Mutating a nanobody against N-acetylglutamate synthase

The target, N-acetylglutamate synthase from Micromonospora sp. KC723 (possibly one domain of it): MVPVVTPSLDRRRFAAVADVVAGEVGTETVFTYHEHDGVVWADYTGGSIRRGHLVGTRDGDRLDFRYVQLNNDGRTSSGHCVSEISVLPDGRLRLHETWSWESRPGSGVSVVEELPGVTDPGYGSR

The starting nanobody, 118 residues: QVKLEESGGGLVQAGGSLRLSCAASGSVSSILAIGWFRQAPGKEREFVADIIISIDETYYADSVKGRFTIYRDNYKNTVYLQMNSLKPEDTAVYYCNAYLIGSGKQYWGQGTQVTVSS

A model of the two together, with the target as the first chain:
């Protein structure tokens, strides 16, 4: 039937809540997400990441994407991620990520949270 | 802890300019993003502009692009909002906001009133 409407990711910005164990993303890495017709993509930079890109699909509250990134040492890495979307009490989004490298061994989990922005009520986050 | 103190609000005629200041103190090295929101009477608080410190990038709401400019002075831990070509619909209380690295905590200033008369 009609699913619970979850907010679009389009033009929302996210940052990791902690440095990602066994990953390269950290608390200074900022993601700018986009979404259209079930397609998601994002660009990210900051901390150890010079340039990062992801592209994939959204189905309800679930994202499935691949990413590629260039770190500050000039090395590239790529991987696969499944993210689950949840909504914080103040209306900001949280992405719960389960990822694995495809260019090298390793996997892990991470959490990114939405920064305050255009769609954020702001006031309720006190 | 971070403390934010806004200043620079006031009354200005449409077409005029104001510059808001937000002075940050305390654990300022922990700030990931700092910027401005505004709230008009009877409306929800809305994003205006911010700076993401770690990547040194600025973002603006569509309603203010080309009219407002946000910038910072690293030595004074102060963020400025230059507001040009002001319109009556810019009338609001403007709040400084800081979002902290890793914790997701936000801190708010007390607000400064901007009133744009026609």
């Amino acid at each position: 039937m009609v699913p619970v409407v979850t907010p679009s990711l389009d033009r929302r910005r996210f940052a990791a809540v902690a440095d990602v164990v066994a990953g390269e993303v950290g608390t200074e890495t900022v993601f700018t997400y986009h979404e259209h017709d079930g397609v998601v993509w994002a660009d990210y930079t900051g901390g150890s990441i010079r340039r990062g890109h992801l592209v994939g699909t959204r189905d309800g509250d679930r994202l499935d994407f691949r990413y590629v990134q260039l770190n500050n040492d000039g090395r590239t890495s790529s991987g696969h991620c499944v993210s689950e979307i949840s909504v914080l009490p103040d209306g900001r989004l949280r992405l719960h990520e389960t990822w694995s490298w495809e260019s090298r061994p390793g996997s892990g989990v991470s959490v990114v949270e939405e920064l305050p922005g255009v769609t954020d009520p702001g006031y309720g986050s006190r | 802890q971070v403390k934010l103190e806004e200043s620079g609000g006031g009354l200005v005629q449409a077409g005029g300019s104001l510059r808001l200041s937000c002075a940050a103190s305390g654990s300022v090295s922990s700030i990931l993003a700092i910027g401005w929101f505004r709230q008009a009477p009877g409306k929800e608080r809305e994003f205006v502009a911010d700076i993401i410190i770690s990547i040194d990038e600025t973002y603006y709401a569509d309603s203010v692009k080309g009219r407002f400019t946000i910038y910072r002075d690293n030595y004074k831990n102060t963020v400025y909002l230059q507001m040009n070509s002001l319109k009556p619909e810019d009338t609001a209380v403007y709040y400084c906001n800081a979002y902290l690295i890793g914790s997701g905590k936000q801190y708010w200033g007390q607000g400064t009133q901007v009133t744009v008369s026609s």

The site spans several target strands and adjoining loops. The nanobody's CDR2 lies against target R13, E28, V30 and T45, while CDR3 reaches T27, L115 and P116. The framework also takes part, covering target P116 to V118 and pairing with R11. Numbering is sequential along each chain and follows no antibody scheme. Every structure and binding outcome here is computed rather than measured.

The first mutant combines I52F in CDR2 with G102Q in CDR3, and its predicted binding falls far behind that of the starting design. Binder I52 rests on target V30, while G102 only grazes target A16, V17 and T27. The mutant has no reliable pose. Either larger side chain could crowd the interface, but their effects cannot be separated.

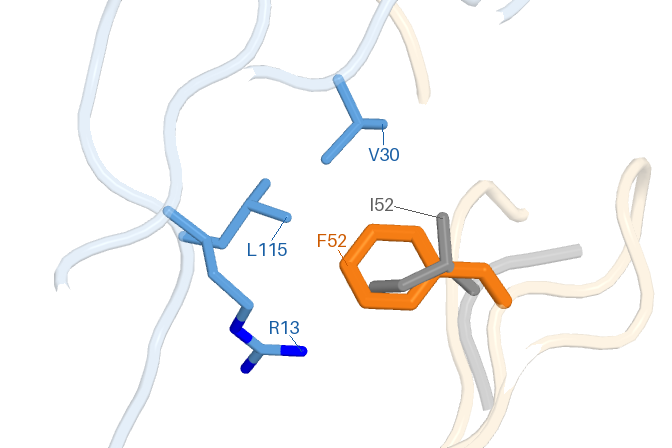
I52F, laid onto the earlier design's pose near target R13, V30 and L115, with the old side chain gray, the new one orange and target residues blue. Dashes in these pictures mark polar contacts in a single prediction; the discussion ignores those that don't recur across predictions.

S30R in CDR1 together with I52V is predicted to enhance affinity. Binder position 30 makes no steady target contact as serine or arginine, and V52 sits on target V30 much as isoleucine does. The contacts do not explain the gain, and neither mutation can claim it alone. Both are carried forward in the best design so far.

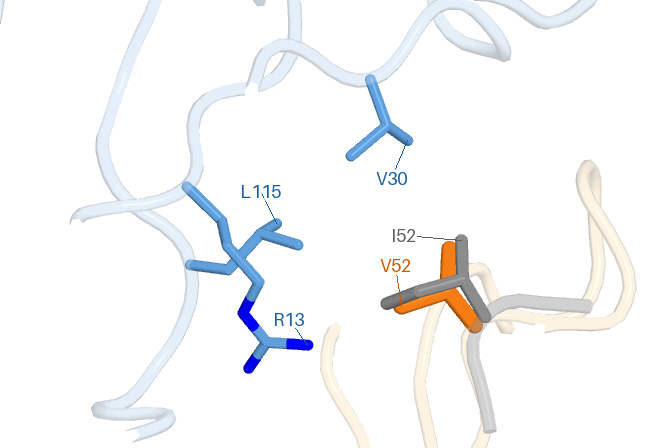
I52V beside target R13, V30 and L115.

S54L, in CDR2, is a large predicted setback. Binder S54 lies against target E28 and hydrogen bonds to its backbone, whereas the leucine mutant cannot be placed with confidence. Leucine adds bulk and removes the hydroxyl, which probably suits this polar spot poorly.

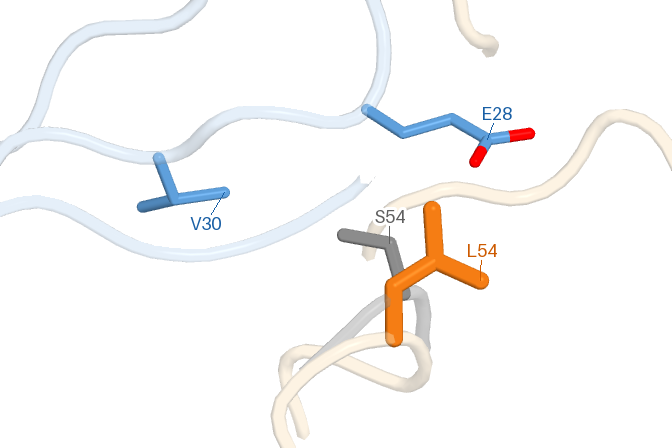
S54L beside target E28 and V30.

With Y99R in CDR3, modelled binding is much weaker than that of the best design so far. The binder's tyrosine covers target L115 and P116, and with arginine no dependable pose emerges. A flexible, charged side chain is plausibly a poor substitute for a ring on these nonpolar residues.

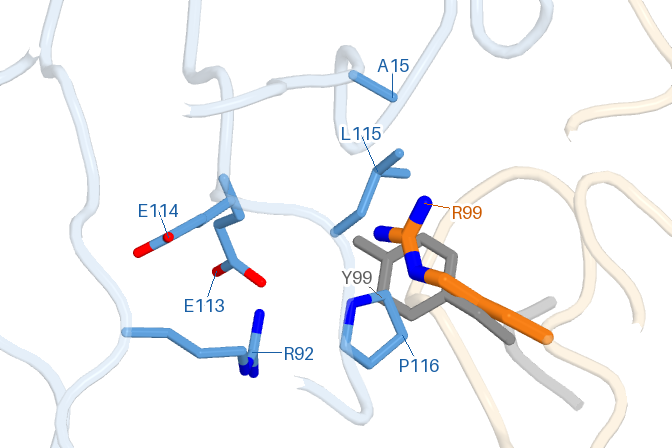
Y99R among target A15, R92, E113, E114, L115 and P116.

My read on I101R, also in CDR3, is a predicted gain in affinity. Binder I101 touches only target T27. Arginine keeps that contact, extends along target E28 and forms a salt bridge with it, the likely source of the gain. R101 joins R30 and V52 in the best design so far, whose model also shows binder Y99 hydrogen bonding to target E113.

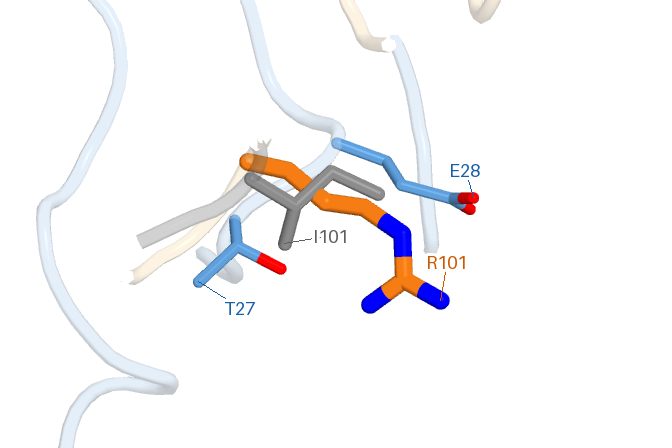
I101R beside target T27 and E28.

For S54T with the reversion R101I, the computed result is weaker binding. Binder T54 preserves serine's packing and backbone hydrogen bond at target E28, but I101 gives up the salt bridge and touches only T27. Binder Y99 loses its bond to target E113, while binder L32 picks up target L115. The missing salt bridge is the likelier cause, though threonine is not tested alone.

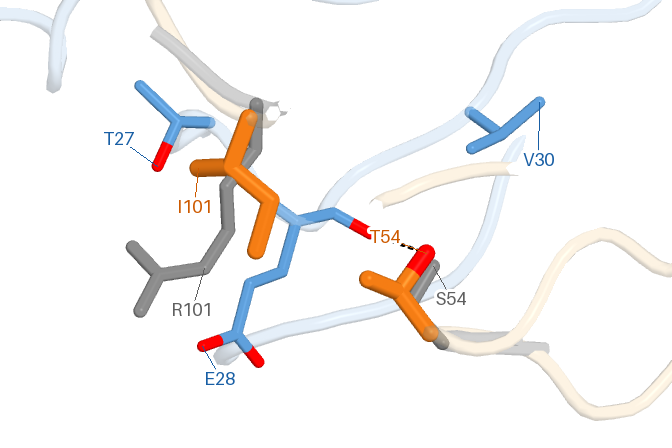
S54T and R101I near target T27, E28 and V30.

Predicted binding of L32W, in CDR1, trails the best design so far by a wide margin. Binder L32 leans on target V30, and the tryptophan mutant finds no convincing pose. The space probably cannot hold so large a ring system.

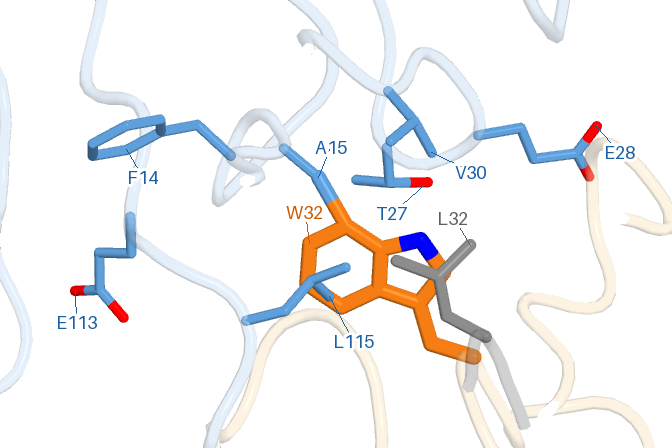
L32W among target F14, A15, T27, E28, V30, E113 and L115.

N97V, at the base of CDR3, is expected to reduce affinity. Binder N97 only brushes target P116, and valine makes no lasting contact. The hydrogen bond from binder Y99 to target E113 also disappears, so asparagine may matter mainly by positioning the loop.

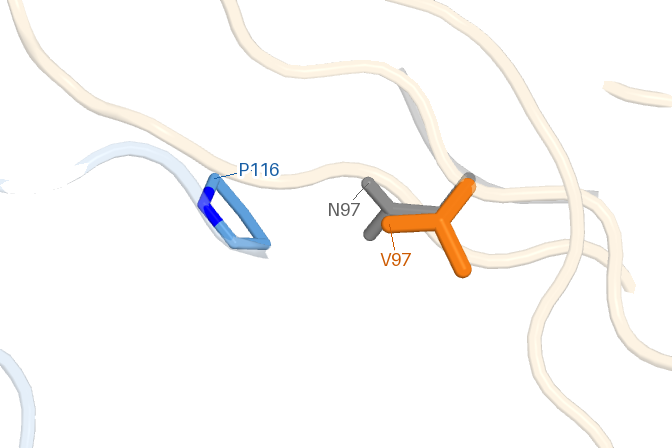
N97V near target P116.

S54E comes out as a predicted setback. The binder's glutamate still lies against target E28 but loses the backbone hydrogen bond, and it puts one acid beside another. Binder I55 slips off target V30, and binder Y99 loses its bond to target E113. As with leucine, a longer side chain without a hydroxyl seems unable to do serine's job.

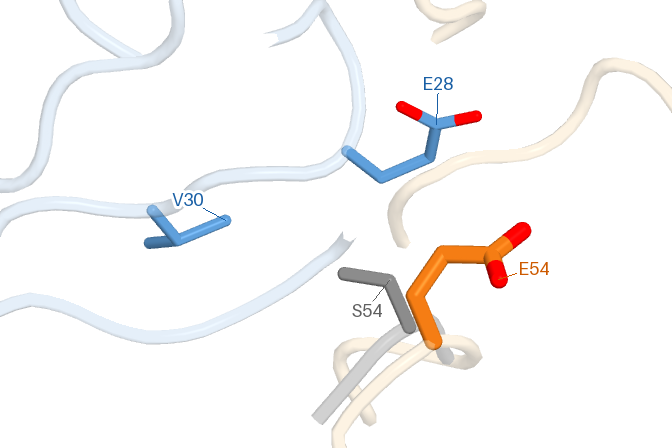
S54E beside target E28 and V30.

For R101Y, modelled binding is weaker than that of the best design so far. Tyrosine touches target T27 and E28, as arginine does, but cannot form the salt bridge, and binder L32 loses contact with target V30. Together with the isoleucine comparison, this suggests that position 101 benefits from positive charge more than from coverage alone.

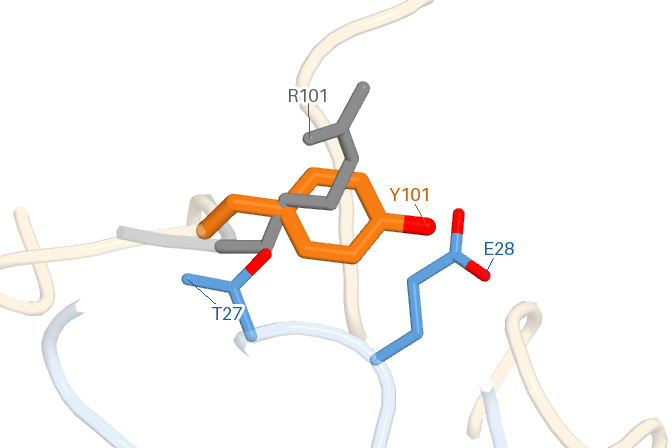
R101Y beside target T27 and E28.

I read L32F with Y59L as a large predicted loss in affinity. Binder L32 contacts target V30, and Y59 in CDR2 lies against target R13, but the double mutant has no trustworthy pose. Phenylalanine may crowd position 32, as tryptophan appears to, and leucine removes a ring well suited to packing against arginine. Either or both could be responsible.

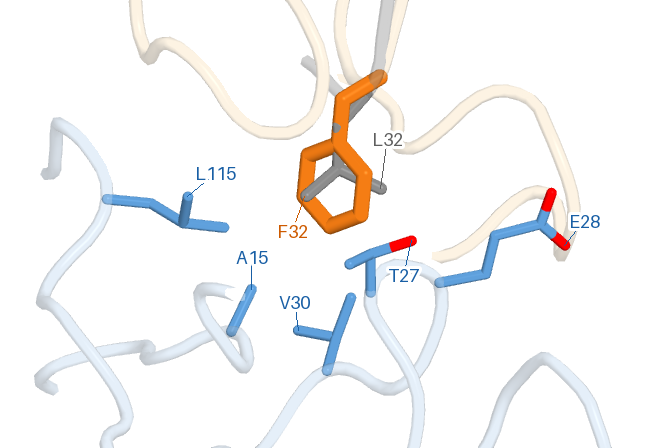
L32F among target A15, T27, E28, V30 and L115.

Computed binding for E57R, in CDR2, is essentially unaltered. Binder E57 has no steady partner on the target, while arginine forms a salt bridge with target D43. A charge pair at the rim may barely repay the cost of shedding water and fixing a flexible side chain. The mutation is not kept.

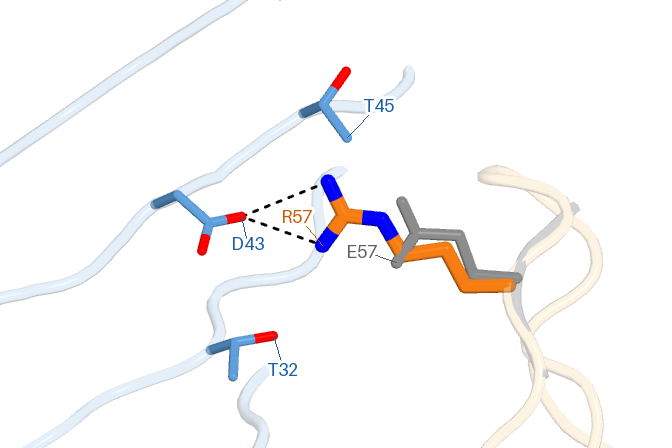
E57R near target T32, D43 and T45.

Binding by I55Y, in CDR2, is predicted to lag far behind the best design so far. Binder I55 spans target V30 and T45. Tyrosine keeps T45, leaves V30, reaches G46 and hydrogen bonds to the backbone of G47. Binder L32 gains target E28 and L115, and binder R101 gains a hydrogen bond to target T27. However, binder S54 loses its hold on target E28, and binder Y99 its bond to target E113. The ring appears to shift the nanobody, trading established contacts for less useful ones.

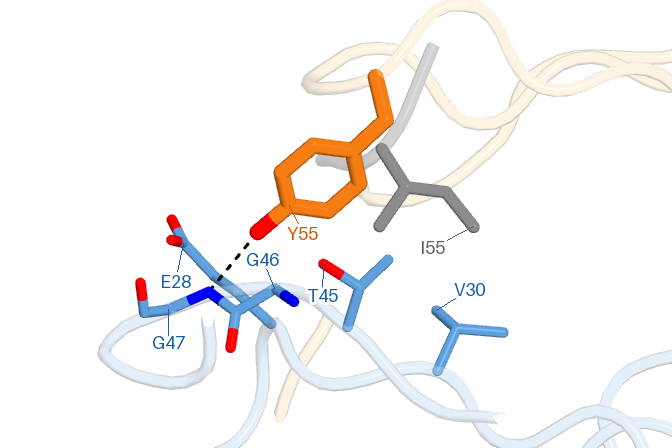
I55Y among target E28, V30, T45, G46 and G47.

Y99W with G102Y sharply reduces predicted affinity. Binder W99 still covers target L115 and P116 and adds A15, but lacks the hydrogen bond to E113. Binder Y102 presses on target T27, which glycine hardly reaches. Next door, binder R101 exchanges its salt bridge to target E28 for a hydrogen bond to T27. The added bulk may displace CDR3, though neither mutation is isolated.

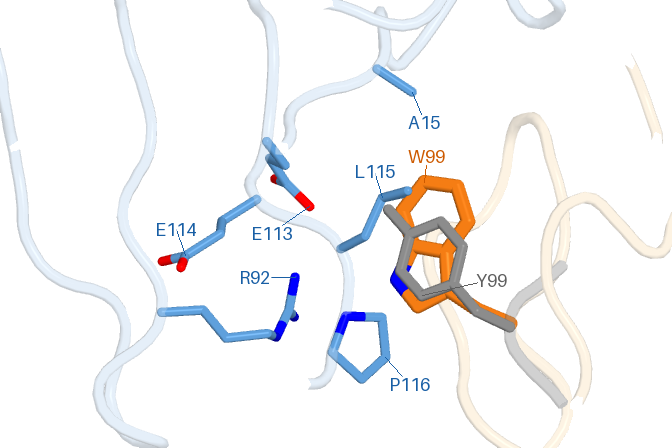
Y99W among target A15, R92, E113, E114, L115 and P116.

S54G with Y99I amounts to a major predicted setback. Binder G54 no longer holds target E28, and binder I99 keeps target P116 while losing L115 and the bond to E113. Binder I55 also leaves target V30, though binder L32 gains target E28 and L115. Both mutations remove a hydroxyl and its hydrogen bond, so both plausibly contribute.

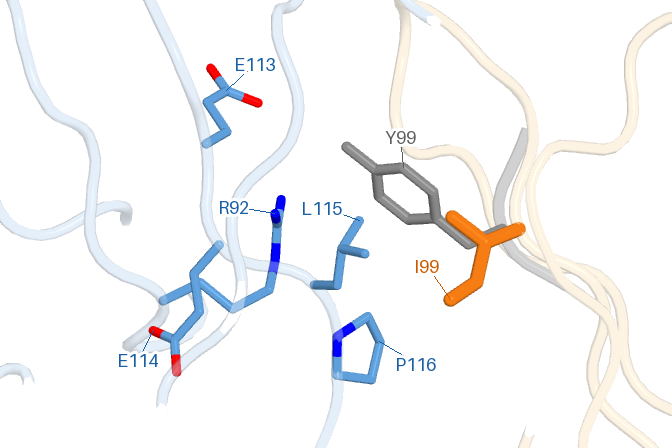
Y99I among target R92, E113, E114, L115 and P116.

The best design overall carries S30R, I52V and I101R. It has a confidently modelled interface and is predicted to bind far better than the starting nanobody.

Its sequence: QVKLEESGGGLVQAGGSLRLSCAASGSVSRILAIGWFRQAPGKEREFVADIVISIDETYYADSVKGRFTIYRDNYKNTVYLQMNSLKPEDTAVYYCNAYLRGSGKQYWGQGTQVTVSS

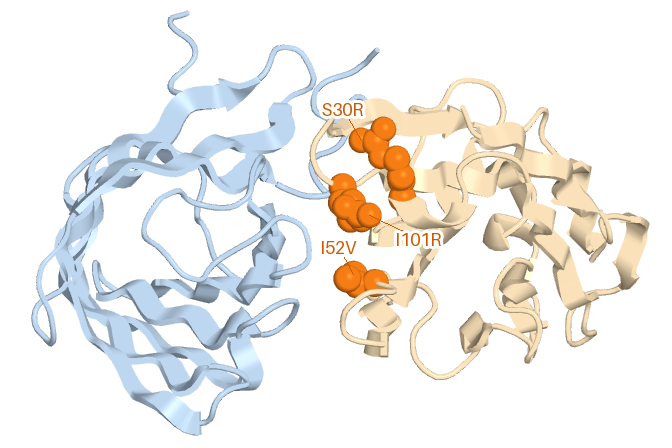
The whole final complex, with the target pale blue, the binder pale orange and side chains that differ from the start as orange spheres.

Against this target, the predictions favor a binder that meets E28 in two ways: a small hydroxyl side chain at binder position 54 for its backbone, and arginine at 101 for its charge. Target V30 appears to want modest aliphatic side chains, supplied by binder L32, V52 and I55. Tyrosine is favored at binder position 99, where it covers target L115 and P116 and hydrogen bonds to E113, perhaps helped by binder N97.

The rest of the modelled interface is mostly untested. Binder D50 and D62 form salt bridges with target R13 and R11, respectively, and binder Y59 lies against R13. Binder F37, F47 and Q106 share the target loop from P116 to D120, and binder E44 meets target G122, S125 and R126. Binder K65 sits near the like charge of target R11.

The predictions argue against aromatic rings around target V30, longer side chains at binder position 54, and replacing binder Y99 or R101. Enlarging binder G102 also looks risky, although it is only tried alongside other mutations. New contacts deserve little weight by themselves, especially when they displace those at target E28, V30 and E113.